Client: The target is a bacterial PIN family toxin from a toxin-antitoxin system. Where does my 69-residue minibinder sit on it?

Target: MSKPLIVIDTNVFISAQLIEGSTSAQVFDKILQVGNIALSEPLLSEYMNVIYRKKLDKYLSEEKRQAILRKIIENALMFTPTITVGDCRDRKDNIILELAITCGAACIVTGDADLKIMHPFRSIPILSGSEFLTEF

Starting binder: MSKKEKKKKVKKFIKKAKKKAKKLIKKGNKKKAKTLLKELIDYLGDKPSKKNRKEIFKLISAAFKYIKQ

A model of the two together, with the target as the first chain:
């Protein structure tokens, strides 16, 4: 039995790195304990762009940014989407759905209302951070 | 080091890193890909321009994909 694959949106990901003890931080730590983070090239690109946003210079030192990248590399699996999804108006949301279907994700974790209303998406649960912590 | 010299150093690093990434496709292994990935992440500490950082991000993605395929 392989460990479950979890897709988290970029806001959950970056919040987990910025706010110790937050729901997002607990989600991220739980995923590393019981599963694997699933990524695609577009989602990884978005993660790296967000980590290096200039407005985060106050909160993320270069050492912290490098440590976050190393943690992702050590704990995530990469997938290349085999399908295209157009169900959401926002392309960032469709990237999440495409990845989740492609990798057979156990769930998607997001606070985004546009994604949450899609629950369940082709049998994949779309959970808030708190719902994830209750279910896993 | 002058701004001009720093730009040349970054361009030389990226050129070498691109060459290493292309070799991974032909004759690479996971150990070489992990070494390249570490070098790319470490080089972010040299504070490359936004344009050069984007090139480094592309190379990180390629090496990571190779390792995790």

Consultant: Binder helices 2 and 3 cover a mostly helical site, where target L44, M48, Y52, I73 and M78 form a hydrophobic surface flanked by E41 and R70. All structures and rankings here are computed predictions, not measurements. Each design is compared with the best so far, the baseline.

Client: What does L37->Y/L44->V/F64->Y do?

Consultant: It ranks far lower. Originally, binder L37 and L44 in helix 2 touch target I73 and Y52 respectively, while F64 in helix 3 lies against target L44, I73, A76 and M78. Tyrosine hydroxyls may suit that oily surface poorly, but no reliable pose emerges to show a cause.

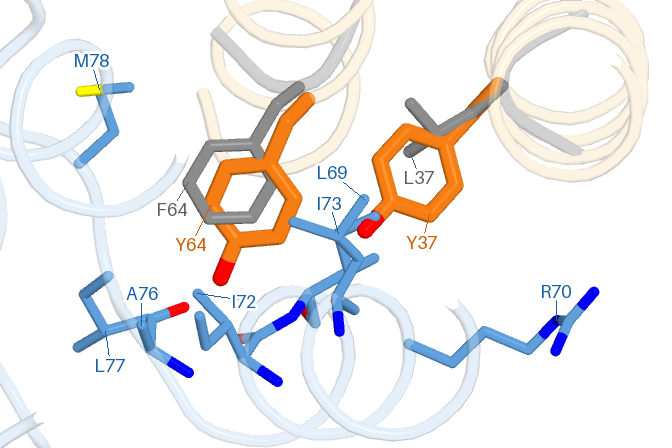
F64->Y and L37->Y overlaid on the earlier pose near target I73 and M78, with old side chains gray, new ones orange and target residues blue. Here and below, any dashes link polar atoms that lie close in one sampled model; only those that persist from model to model count as bonds in the text.

Client: And L37->I/I41->Y/F57->Y?

Consultant: This design also ranks much lower. The binder shifts: I37 leaves target I73, Y41 keeps target R70 but loses Q66 and I73, and Y57 trades target Y52 for L69 and I73. The salt bridge from binder D42 to target R70 breaks too. Perhaps the added bulk cannot fit the original arrangement.

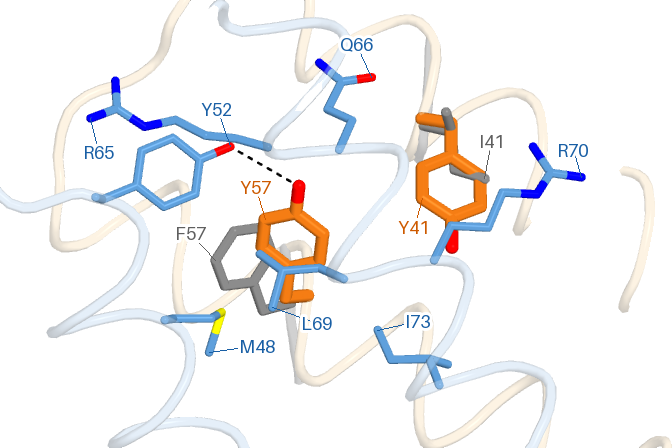
F57->Y and I41->Y near target M48, L69 and R70, with the old binder overlaid on the new pose.

Client: How about K7->E/K32->E/S61->R?

Consultant: The ranking is essentially unchanged, so the baseline stays. Binder positions 7 and 32 make no lasting contact. In helix 3, S61 only grazes the target, whereas R61 reaches target L44, S45 and M48 and forms a salt bridge with E41. Those extra contacts bring no evident benefit.

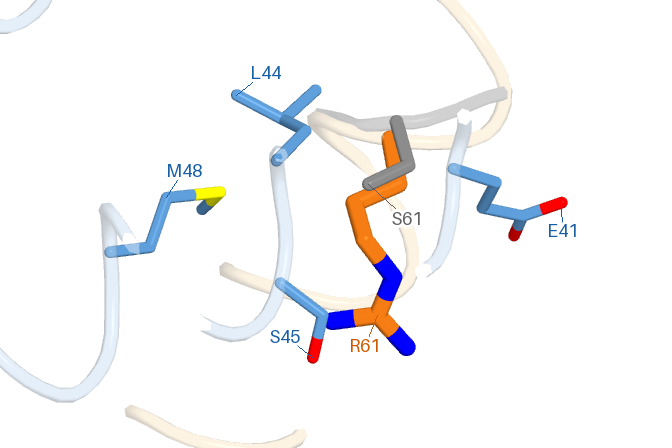
S61->R beside target E41, L44, S45 and M48.

Client: What about K7->D/S61->I/K68->R?

Consultant: It ranks higher and becomes the baseline, with all three mutations carried forward. Binder I61 sets a branched hydrophobic side chain against target E41, L44, S45 and M48. Near the end of helix 3, K68 hydrogen bonds to the target backbone at I73; R68 instead bonds there at A76 and pairs its own backbone with target M78. Either change could help, while binder D7 stays off the interface.

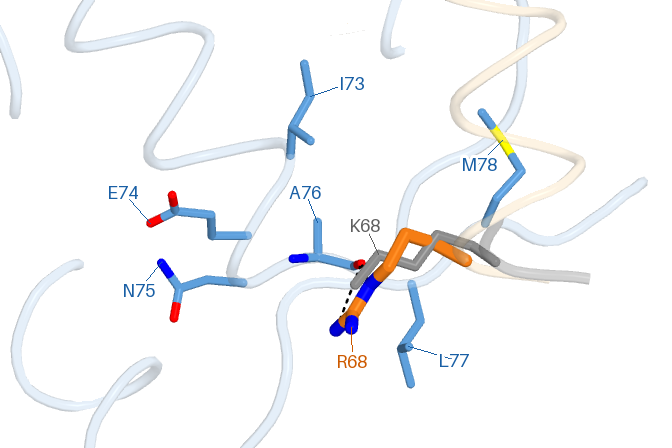
K68->R beside target I73, A76 and M78.

Client: How does L44->K/F57->N/I61->Q fare?

Consultant: Far lower than the new baseline. Binder K44 and N57 both lose target Y52, and Q61 gives up target S45 and M48 while bonding to the backbone of E41. Polar side chains seem poor substitutes for this hydrophobic cover.

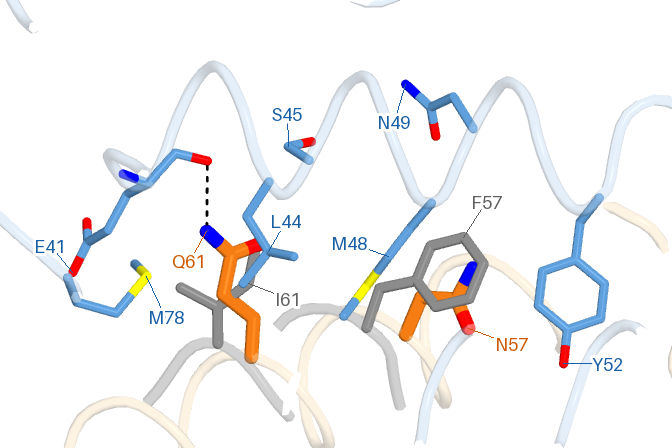
I61->Q and F57->N near target E41, M48 and Y52.

Client: And L37->I/L44->N/F57->K?

Consultant: That ranks much lower. Binder I37 retains target I73, N44 hydrogen bonds to target Y52, and K57 to target S45 and N49. However, binder positions 44, 53 and 57 stop packing against Y52, a loss the new bonds apparently cannot repay.

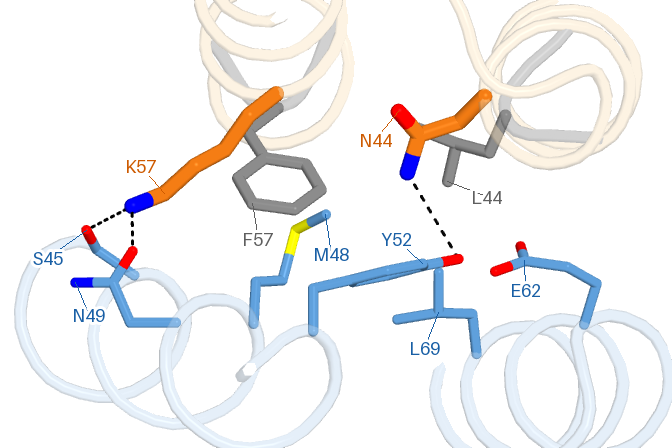
F57->K and L44->N near target S45, N49 and Y52.

Client: What happens with L44->F/F64->M/R68->K?

Consultant: The design falls far lower. Binder F44 adds target M48 and L69, but F57 moves off target Y52, possibly crowded by the new ring. Binder M64 loses target A76, and K68 lacks the backbone pairing with target M78. No single mutation can be blamed.

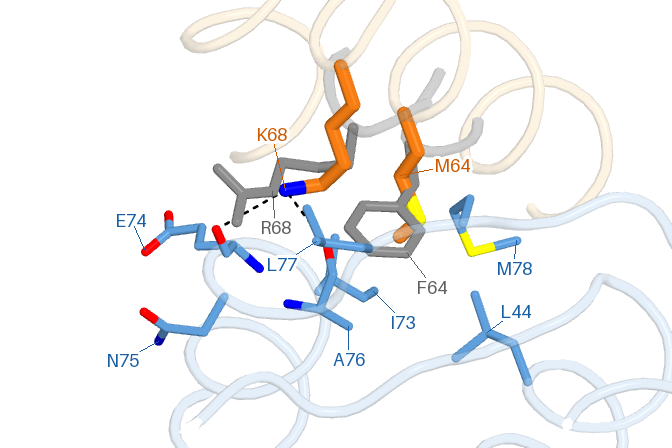
R68->K and F64->M near target I73, A76 and M78.

Client: And P48->V/I61->R/R68->K?

Consultant: It ranks lower. Binder loop position 48 has no stable contact either way. R61 keeps only target L44 and S45, and K68 merely brushes the stretch where arginine makes hydrogen bonds. Both losses plausibly matter.

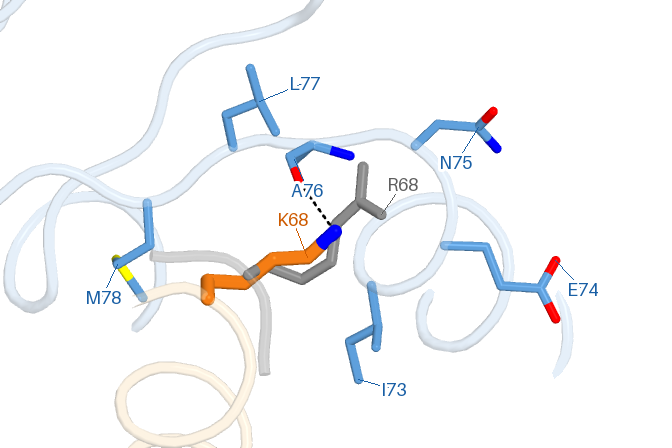
R68->K beside target A76, L77 and M78.

Client: What does D42->N/L44->Q/F64->P give?

Consultant: A far lower rank, with no dependable pose. The mutations remove the charge facing target R70 and the leucine against target Y52. Proline, lacking a backbone NH, may also disrupt binder helix 3.

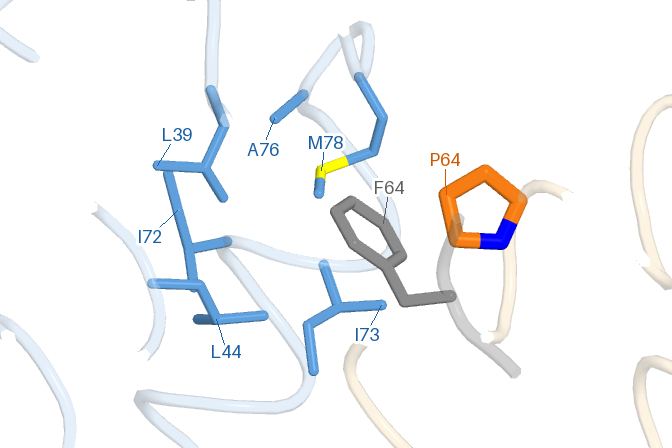
F64->P near target L44, I73 and M78.

Client: How about D42->S/G45->N/R53->A?

Consultant: It comes out much lower. The binder repositions, S42 loses the salt bridge to target R70, and A53 meets target Q66 where arginine lay against Y52. Binder G45, in helix 2, skims target E62 and Q66, so asparagine may lack room there.

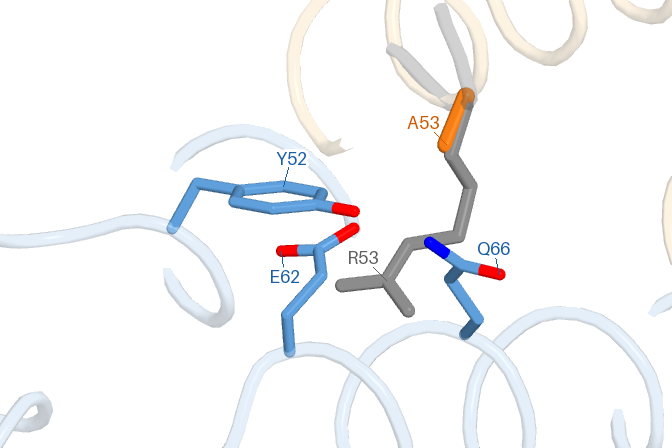
R53->A near target Y52 and Q66, with the old binder overlaid on the new pose.

Client: And L37->V/L44->Y/I61->V?

Consultant: This ranks far lower. Binder V37 keeps target I73 and Y44 adds target M48, but V61 reaches only target E41, and the salt bridge to target R70 disappears. Valine may be too short to span the patch isoleucine covers.

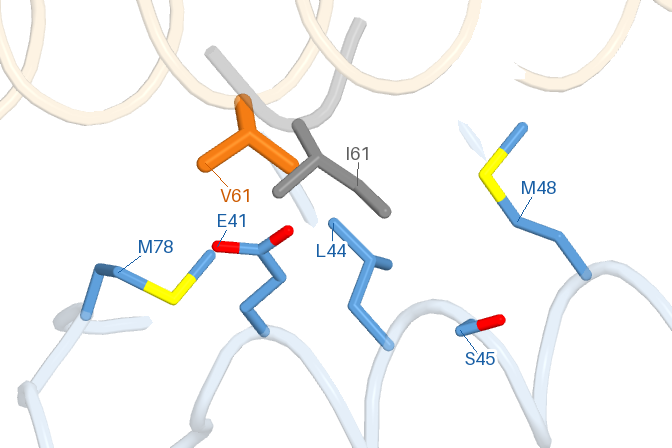
I61->V beside target E41, L44, S45 and M48.

Client: Where does L44->M/F57->L/Q69->I rank?

Consultant: Much lower. Binder M44 and L57 both hold target Y52, but leucine misses target M48, which the phenylalanine ring covers. The binder's terminal I69 gains target L77 and F79, while R68 loses its bond to target A76. Hydrophobicity alone seems insufficient without matching shape.

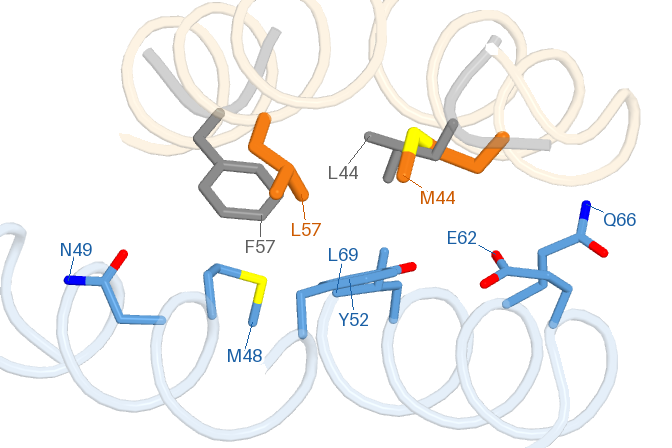
L44->M and F57->L near target M48 and Y52.

Client: What about A21->L/N52->D/F64->A?

Consultant: This design ranks higher, and all three mutations enter the baseline. Binder positions 21 and 52 stay off the target, and A64 touches only target I73. Meanwhile binder R68 adds packing and a backbone contact at I73, and the backbone of binder G45 bonds to target E62. Removing the ring may let the helices settle differently, though L21 or D52 could contribute through the binder's fold.

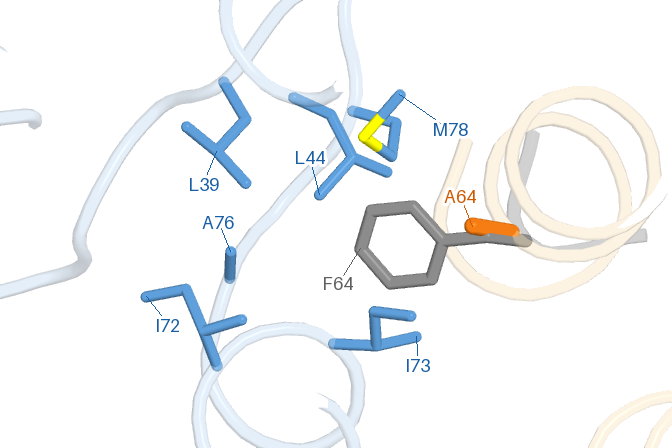
F64->A near target L44, I73, A76 and M78.

Client: And K32->E/A64->F/R68->K?

Consultant: It ranks lower. Binder E32 makes no lasting contact, and F64 regains its broad packing. However, K68 bonds only to the backbone of target I73, whereas R68 also engages E74, A76 and M78. Arginine's guanidinium group can donate hydrogen bonds across a wider span than lysine's amine.

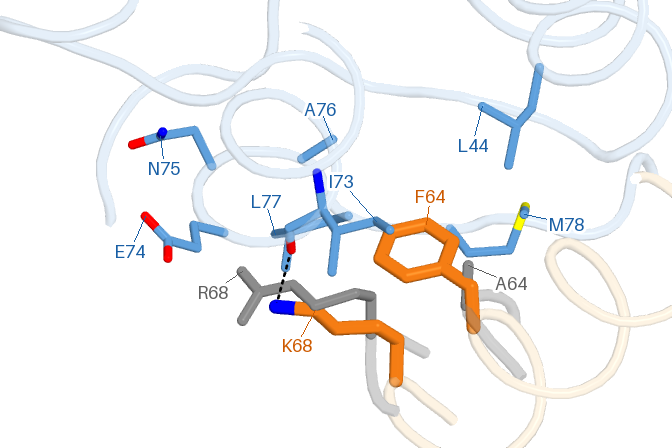
R68->K and A64->F near target I73, E74, A76 and M78.

Client: How does I60->N/A64->L/R68->I do?

Consultant: It lands far lower, and its placement is uncertain. Binder I60 normally rests on target M48, which asparagine probably suits less well, and the I68 side chain cannot hydrogen bond to the target backbone.

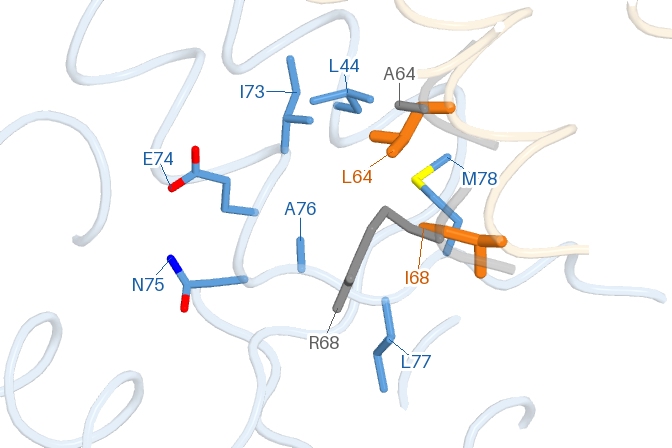
R68->I and A64->L near target I73, A76 and M78.

Client: What of S2->T/A64->F/R68->K?

Consultant: Lower than the baseline. Binder position 2 is off the interface, F64 again packs broadly, and K68 again keeps only target I73. Two designs now implicate this shared pair of mutations, without separating them.

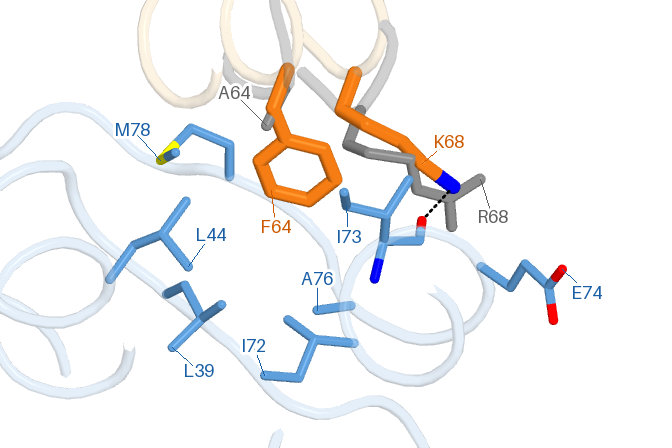
R68->K and A64->F near target L44, I73 and M78.

Client: And D42->L/I61->M/R68->G?

Consultant: That ranks far lower. Binder L42 cannot form the salt bridge with target R70, M61 covers only target S45 and M48, and G68 loses all of arginine's hydrogen bonds. The cost may be spread across these sites.

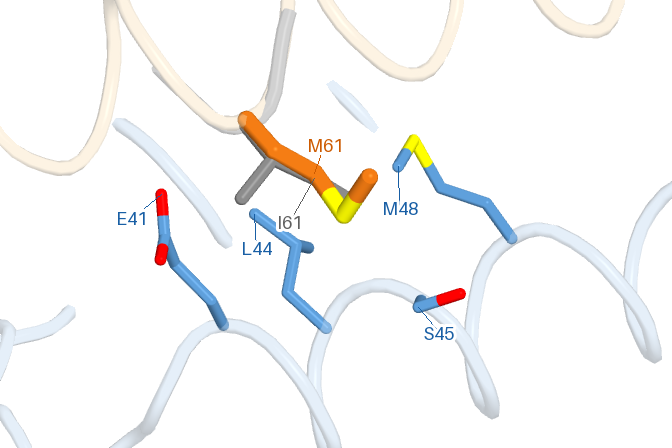
I61->M beside target E41, L44, S45 and M48.

Client: How about L37->W/K65->I/Q69->S?

Consultant: Its rank is much lower. Binder W37 adds target E74, but I65 loses lysine's salt bridge to target E41, and S69 loses glutamine's hydrogen bond to target T80. Binder A64 and R68 also stop packing against target I73, perhaps displaced by the bulky tryptophan.

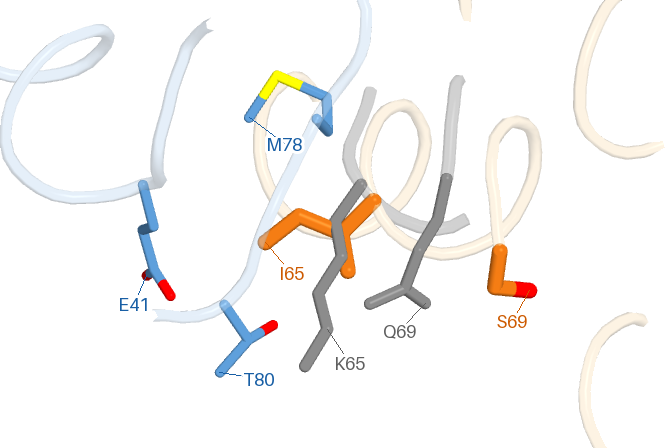
K65->I and Q69->S near target E41, M78 and T80.

Client: And R53->Q/E55->K/F57->W?

Consultant: It ranks far lower, without a trustworthy pose. In the baseline, binder R53 and F57 both meet target Y52, and F57 also covers M48 and N49; binder E55 has no regular partner. Tryptophan might be too large, but contacts cannot establish that.

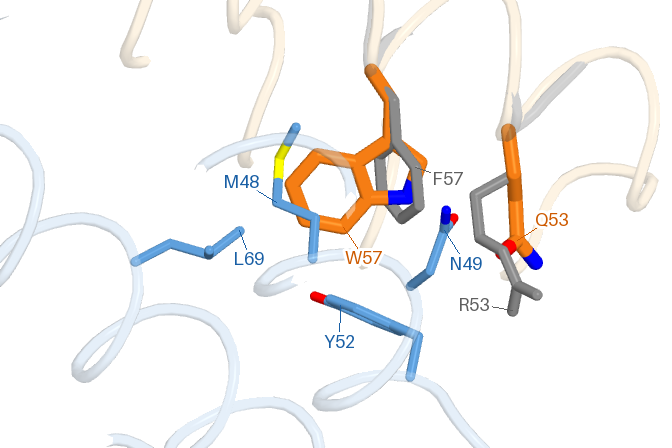
F57->W and R53->Q overlaid on the earlier pose near target M48, N49 and Y52.

Client: Which design is best overall?

Consultant: The one carrying K7->D/A21->L/N52->D/S61->I/F64->A/K68->R. It ranks far higher than the start, with a confidently predicted interface.

Final binder: MSKKEKDKKVKKFIKKAKKKLKKLIKKGNKKKAKTLLKELIDYLGDKPSKKDRKEIFKLIIAAAKYIRQ

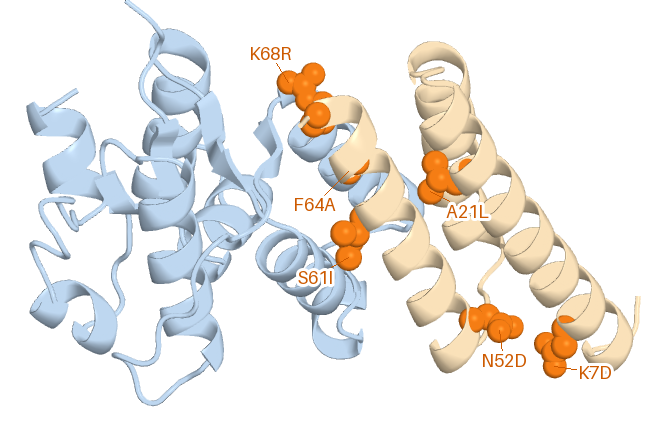
The final complex, with the target pale blue, the binder pale orange and side chains differing from the start as orange spheres.

Client: What does this target want from a binder?

Consultant: The predictions favor a closely fitted hydrophobic center: binder L44 and F57 against target Y52, binder F57, I60 and I61 around target M48, binder L37 and a small A64 on target I73, and binder I41 along target Q66 and R70.

Around it, they favor complementary charges, with binder D42 facing target R70 and binder K65 facing target E41. They also favor arginine at binder 68 for the target backbone from I73 to M78, and keeping binder G45, R53 and Q69 by target E62, Y52 and T80 respectively.

They disfavor polar replacements at binder 44 and 57, larger aromatics at 37, 41, 44 or 57, and loss of either salt bridge. Because mutations come in groups, these preferences are inferences, and more contacts at one position need not mean a higher rank.